Mutating a minibinder against a bacterial DUF433 domain-containing protein

The starting design is a helical, 79-residue minibinder that rests its second, third and fourth helices against a bacterial DUF433 domain-containing protein. All structures and binding outcomes here come from computer prediction rather than measurement.

Target sequence: MRLEDYFDFLGPNVIRIKGHRINLEDIVDYYCEGYSPEQIAQEFPGLSLEKIYATIAYYLHNKTDVDAYMKRLAKSFEEETREEAQELSPVAQRIRMLKTRQARGTLRNF

Starting binder sequence: MTKEEFIERLFELAAEYFSDETAVAFRRRVLREKDLPPKDLSLIANRYARYELPPEERAEFRQRGRALREEAEAEEAAQ

Modelled complex:
Amino acid sequence: MRLEDYFDFLGPNVIRIKGHRINLEDIVDYYCEGYSPEQIAQEFPGLSLEKIYATIAYYLHNKTDVDAYMKRLAKSFEEETREEAQELSPVAQRIRMLKTRQARGTLRNF
Amino acid sequence: MTKEEFIERLFELAAEYFSDETAVAFRRRVLREKDLPPKDLSLIANRYARYELPPEERAEFRQRGRALREEAEAEEAAQ
């Protein structure tokens, strides 16, 4: 059994843990912040400790490729967020105009 | 809390931490996938927090989001 067998490689920017909607980076994120596998398991109900350890092992064995993957995700996130904001929307303008507790907790400039 | 209440609370939490641009993008993403269970909606929120927030705020955001998710899941279990 290979470490790759724990994942579905659904595309260049999607590495998913089999049987879950949890992606590889969701686990690696916590690991890189110093969380133990047992602490990570508490954050992901239903995800086996075996799969968590396998994900960490895959990351450590393929660190260069996984780091590149995560860098692509960060760039993609930045681009997609910008695009979503540009396609806004009287809704976004109304939210900013209201500057209220309903849309934002605290007004930064006031 | 119901799932609809959980989603609204998640939007309020995001508004406290995310820039206006990211908060709107997050809201749109969640609404496209609103039928997902609270645990999967929380995954989406935590992904946004990873790229938007410094480590300290990210941990706080995740902790508060987990509390909301657990509350919603506890109500489902009580049914």

Binder helix 2 lies along target Thr81, Glu84, Ala85 and Leu88. Helix 3 sets tyrosines against target Phe77 and arginines against target Asp26 and Asp29, while the arginines of helix 4 reach target Glu33, Glu43 and Pro45. Every mutation is in the binder. Each variant is made from and compared with the reference, the best design so far, which is initially the starting design.

1. Q: Binder Arg47 forms a salt bridge with target Asp26 and a hydrogen bond to the target Arg21 backbone, while binder Arg69 rests on target Pro45. What do Arg47→Asn and Arg69→Met do?

A: Predicted affinity decreases sharply. Asn47 only grazes target Phe77, Met69 finds no lasting partner, and the binder shifts. Short, neutral asparagine probably cannot replace arginine beside an aspartate, though either mutation could be responsible.

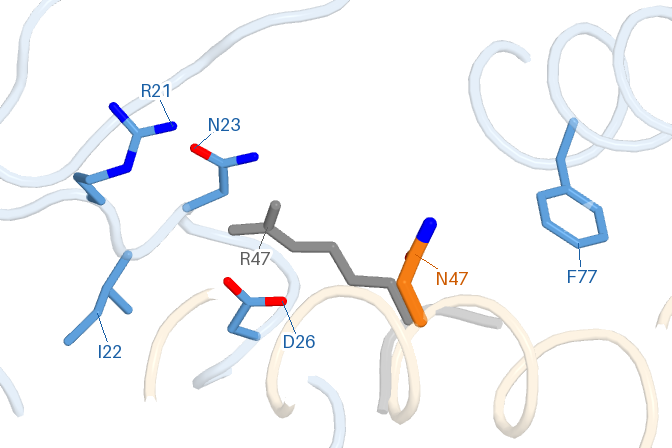
Arg47→Asn is shown near target Arg21, Asp26 and Phe77, with the old side chain gray, the new one orange and target residues blue. Each close-up shows one of several predicted models, with close polar atoms joined by dashes; the text follows the consensus of the predictions, so the two can differ.

2. Q: Binder Lys39 has no stable target contact, and Tyr51 lies against target Ala74 and Phe77. How do Lys39→Leu and Tyr51→Arg fare?

A: They come out far behind in the prediction. The binder moves, with Leu39 brushing target Glu43 and Pro45, and Arg51 lying on target Leu73, Ala74 and Phe77. This nonpolar patch may suit a ring better than a charge.

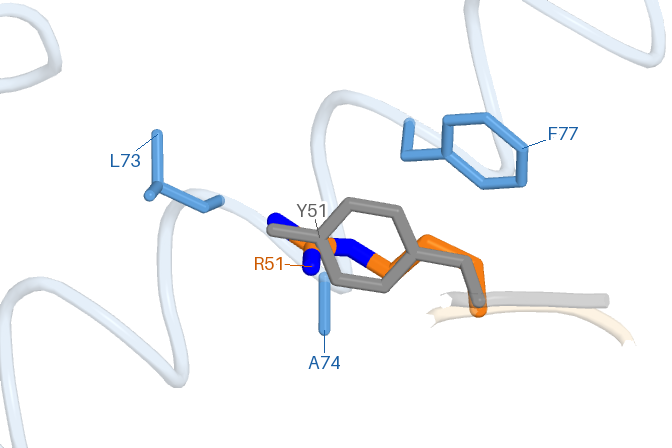
Tyr51→Arg is shown with target Leu73, Ala74 and Phe77.

3. Q: Binder Glu21 touches target Ala85, and binder Asp40 touches target Arg21. What follows from Glu21→Gln and Asp40→Asn?

A: The pair is predicted to diminish binding. Gln21 keeps its contact, but Asn40 scarcely reaches target Arg21, and binder Arg47 and Arg62 lose their hydrogen bonds to the target. Removing negative charge beside the target arginine is a plausible cause.

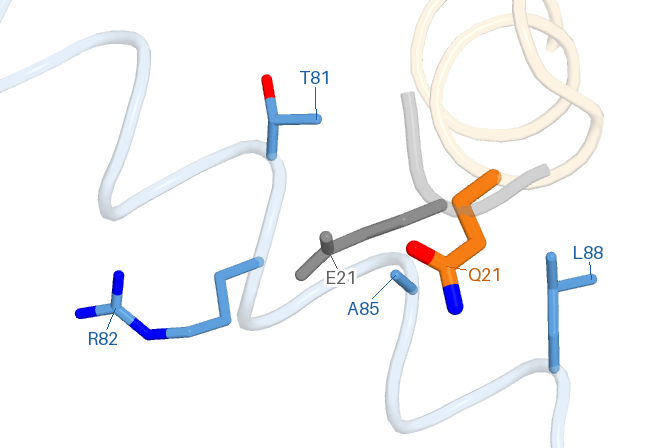
Glu21→Gln is shown with target Thr81, Arg82, Ala85 and Leu88.

4. Q: With binder Arg47 engaging target Asp26 and Arg21, and binder Arg69 on target Pro45, what happens after Arg47→Lys and Arg69→Glu?

A: The variant is predicted to be strongly deleterious. Lys47 retains the salt bridge but not the backbone hydrogen bond, Glu69 loses contact, and the binder repositions. Lysine may miss arginine's broader hydrogen bonding, but Glu69 could also explain the loss.

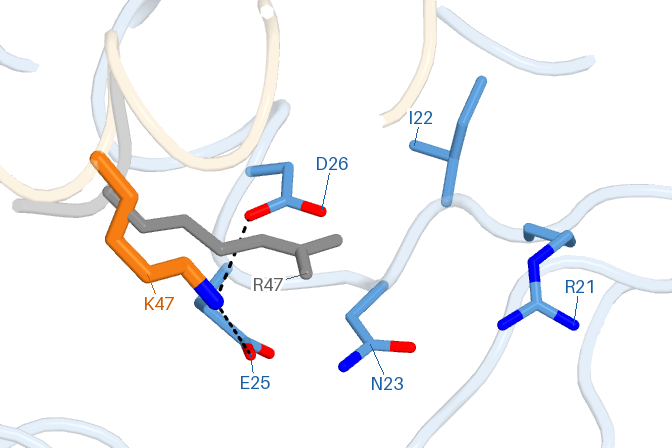
Arg47→Lys is shown with target Arg21, Glu25 and Asp26.

5. Q: Binder Arg50 pairs with target Asp29, and binder Tyr51 covers target Ala74 and Phe77. What is the effect of Arg50→Gln and Tyr51→Phe?

A: It is predicted to be about neutral, so the reference stays. Gln50 touches target Asp29 without a salt bridge, while Phe51 keeps the nonpolar contacts and adds target Leu73. Neither that bridge nor the tyrosine hydroxyl appears essential, although opposing effects could cancel.

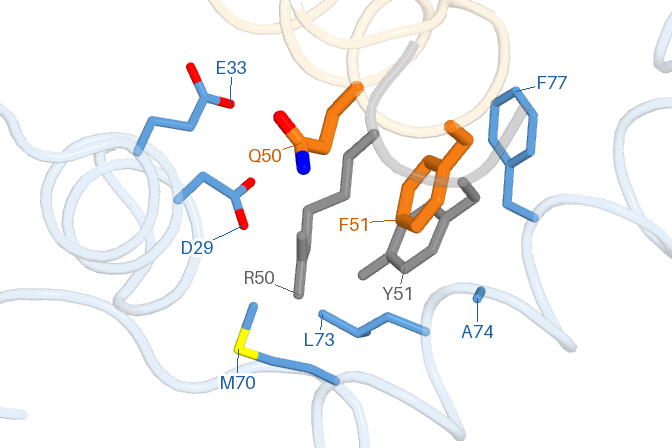
Tyr51→Phe and Arg50→Gln are shown with target Asp29, Leu73, Ala74 and Phe77.

6. Q: Binder Thr22 skims target Thr81, and binder Arg47 holds target Asp26 and the Arg21 backbone. How do Thr22→Ala and Arg47→Gln compare?

A: Predicted affinity decreases. Ala22 sits much as threonine does, whereas Gln47 makes no persistent contact, pointing to the missing arginine as the likelier cause.

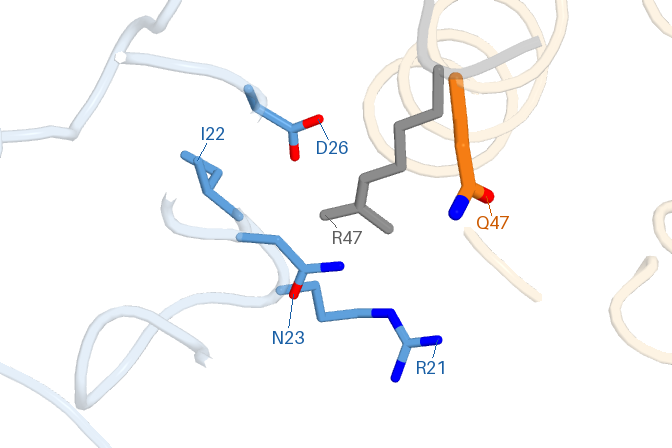
Arg47→Gln is shown with target Arg21, Ile22, Asn23 and Asp26.

7. Q: Binder Glu21 and Arg69 rest on target Ala85 and Pro45, respectively. What do Glu21→Leu and Arg69→Glu bring?

A: They are predicted to diminish binding greatly. Leu21 preserves its contact, but Glu69 does not. A shorter, negative side chain probably fits poorly near target Pro45 and the acidic Glu43.

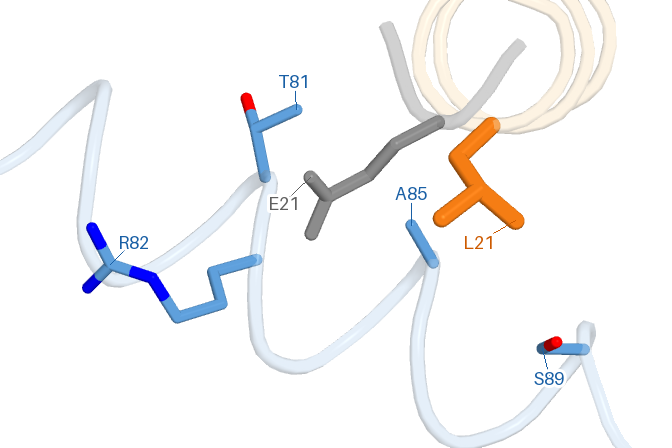
Glu21→Leu is shown with target Thr81, Arg82, Ala85 and Ser89.

8. Q: Binder Val24 meets target Leu88, and binder Arg50 bridges to target Asp29. What about Val24→Ser and Arg50→Pro?

A: This variant comes out behind in the prediction. Ser24 disengages, and Pro50 hardly reaches target Asp29. The lost nonpolar contact may matter, as may proline's tendency to disturb a helix.

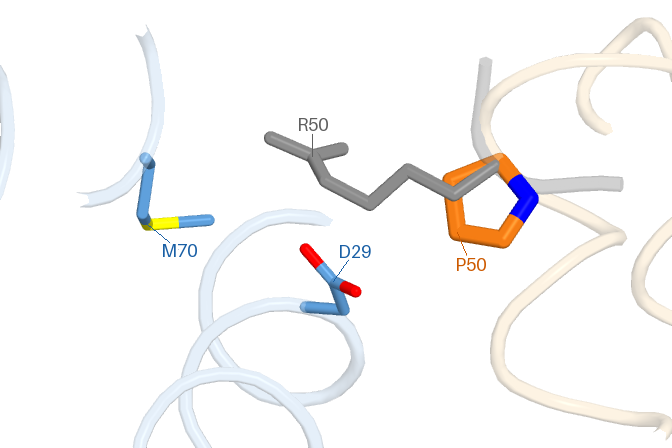
Arg50→Pro is shown with target Asp29 and Met70.

9. Q: Binder Glu16 has no regular target partner, while Asp20 forms a salt bridge with target Arg96. How do Glu16→Arg and Asp20→Asn fare?

A: Predicted affinity is essentially unchanged, and the reference stays. Neither new residue engages the target. The lost bridge may be dispensable, or offset by a new one between binder Asp40 and target Arg21.

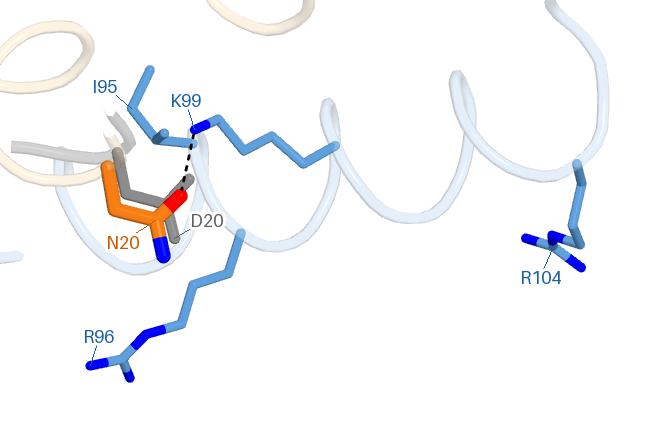
Asp20→Asn is shown with target Ile95, Arg96, Lys99 and Arg104.

10. Q: Binder Arg50 pairs with target Asp29, and binder Ala59 has no lasting contact. What follows from Arg50→Met and Ala59→Arg?

A: Predicted affinity increases, and this variant becomes the reference. Met50 lies against target Glu25 and Asp29, and binder Arg58 takes over the bridge to Asp29. Arg59 replaces binder Arg62 in pairing with target Glu33. The binder seems to gain packing while keeping these acids paired, though neither mutation is tested alone.

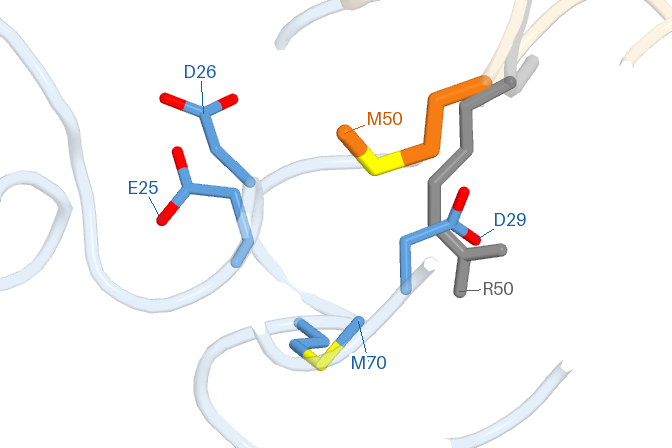
Arg50→Met is shown with target Glu25, Asp26, Asp29 and Met70.

11. Q: In this reference, binder Val24 touches target Ala85 and Ala92, and binder Arg69 remains on target Pro45. What do Val24→Gly and Arg69→Leu do?

A: They are predicted to be deleterious. Both positions lose their hold on the target. Glycine offers no side chain and may loosen the helix, while leucine probably lacks arginine's reach.

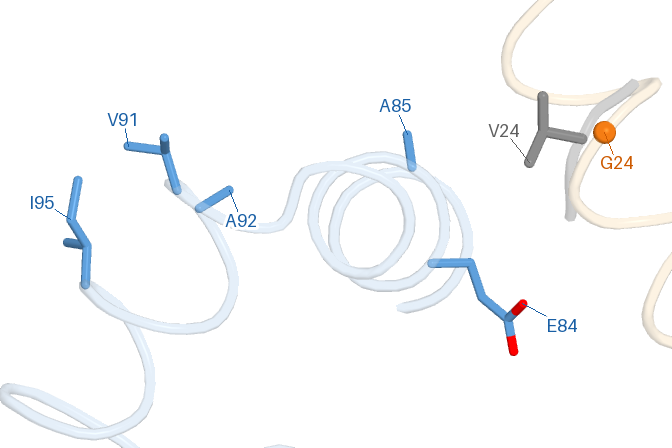
Val24→Gly is shown with target Ala85, Val91 and Ala92.

12. Q: Binder Val24 sits on target Ala85 and Ala92, and binder Ala25 on target Thr81 and Glu84. What happens with Val24→Leu and Ala25→Val?

A: The pair comes out ahead in the prediction and is carried forward. Leu24 only brushes target Leu88, while Val25 keeps alanine's contacts and adds target Ala85. The larger nonpolar side chains may together fit this target helix more closely.

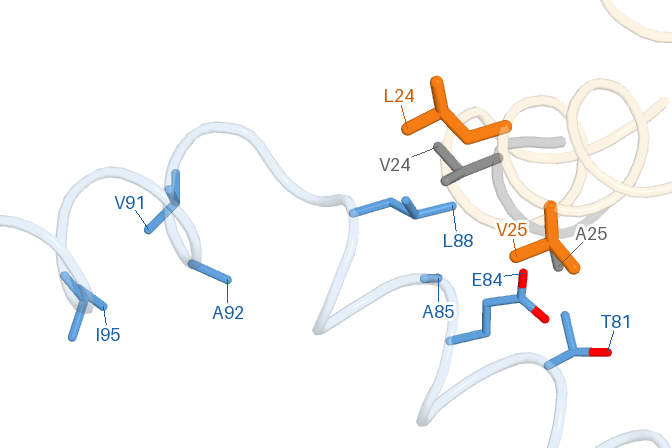
Ala25→Val and Val24→Leu are shown with target Thr81, Glu84, Ala85 and Leu88.

13. Q: Binder Arg66 touches target Gln42 and bridges to target Glu43, with binder Arg69 on target Pro45. How do Arg66→Leu and Arg69→Glu compare?

A: Predicted affinity decreases steeply. Leu66 just grazes target Glu43, Glu69 has no stable partner, and binder Arg59 loses its salt bridge. Helix 4 probably needs positive charge to complement this acidic surface.

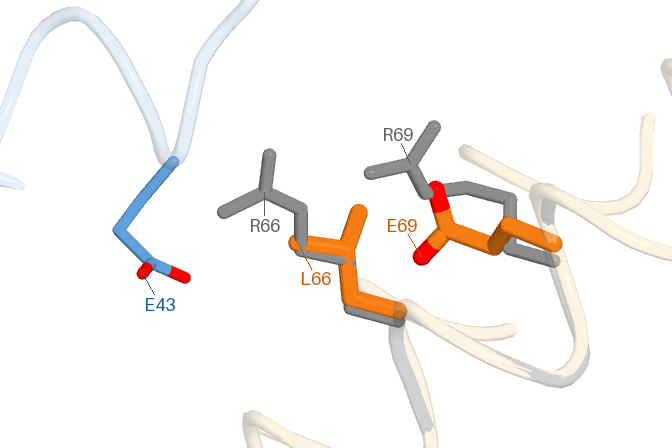
Arg66→Leu and Arg69→Glu are shown with target Glu43, the old binder superimposed on the new pose.

14. Q: Binder Leu36, in a loop, leans on target Arg21, and binder Asn46 lightly touches target Tyr30. What is the effect of Leu36→Glu and Asn46→Ser?

A: Together they are predicted to boost binding, and both enter the reference. Glu36 forms a salt bridge with target Arg21, as do binder Glu33 and Asp40, while Ser46 hydrogen-bonds to target Tyr30. The acidic cluster, the hydrogen bond or both may explain the gain.

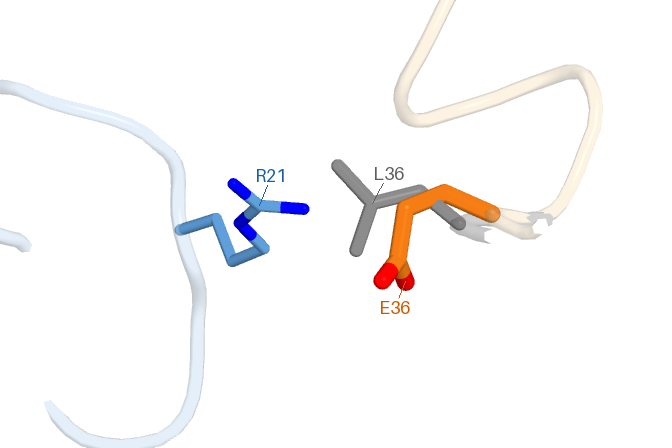
Leu36→Glu is shown with target Arg21.

15. Q: Binder Arg59 now hydrogen-bonds to the target Glu33 backbone and rests on target Tyr35. Binder Arg69 does likewise with the target Gln42 backbone and Pro45. What do Arg59→His and Arg69→Tyr bring?

A: The variant falls far behind in the prediction. His59 hydrogen-bonds to target Tyr35, but Tyr69 merely skims target Glu43 and Pro45. The rings apparently cannot reach the backbone as flexible arginines do.

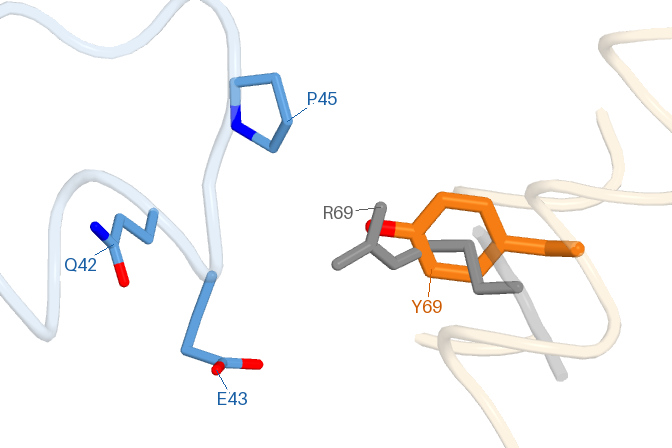
Arg69→Tyr is shown with target Gln42, Glu43 and Pro45.

16. Q: Binder Val25 nestles among target Thr81, Glu84 and Ala85, while binder Arg47 engages target Asp26 and the Arg21 backbone. How do Val25→Met and Arg47→Pro fare?

A: They are predicted to be severely deleterious. The binder cannot be placed reliably, so contacts offer no explanation. Proline may distort helix 3 besides removing the arginine, and methionine may crowd its site.

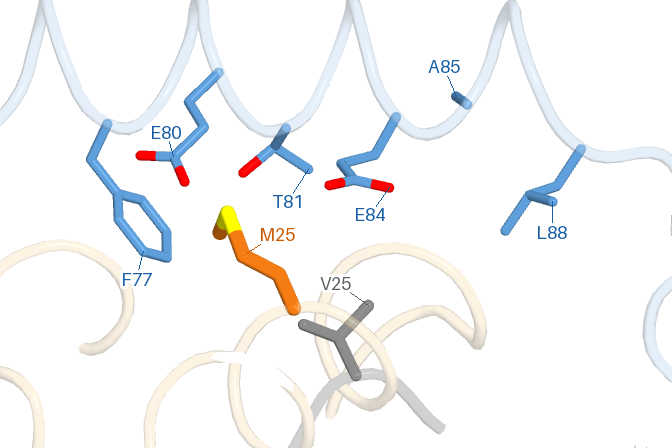
Val25→Met is shown with target Thr81, Glu84, Ala85 and Leu88.

The best design is variant 14, far ahead of the start in predicted affinity and with a confidently modelled interface. It carries Val24→Leu, Ala25→Val, Leu36→Glu, Asn46→Ser, Arg50→Met and Ala59→Arg.

Final binder sequence: MTKEEFIERLFELAAEYFSDETALVFRRRVLREKDEPPKDLSLIASRYAMYELPPEERREFRQRGRALREEAEAEEAAQ

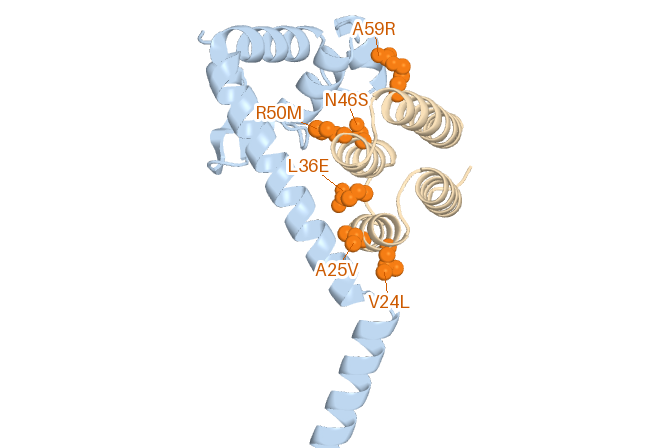
The final complex is shown with the target pale blue, the binder pale orange and the mutated side chains as orange spheres.

Against this target, the predictions favor arginines facing the acidic surface: binder Arg47 at target Asp26 and the Arg21 backbone, binder Arg58, Arg59 and Arg62 around target Asp29 and Glu33, and binder Arg66 and Arg69 along target Gln42, Glu43 and Pro45. They also favor acids at binder positions 33, 36 and 40 around target Arg21, and a small hydrogen-bonding residue at binder position 46 beside target Tyr30.

For packing, they favor binder Leu24 and Val25 along the target helix from Thr81 to Leu88, binder Met50 with neighbouring arginines covering target Asp29, and an aromatic ring at binder position 51 over target Leu73, Ala74 and Phe77. They disfavor replacing binder Arg47 or Arg69, neutralizing Asp40, shrinking position 24, charging position 51 or putting proline in helix 3. Because the mutations come in pairs, each single-position preference remains an inference.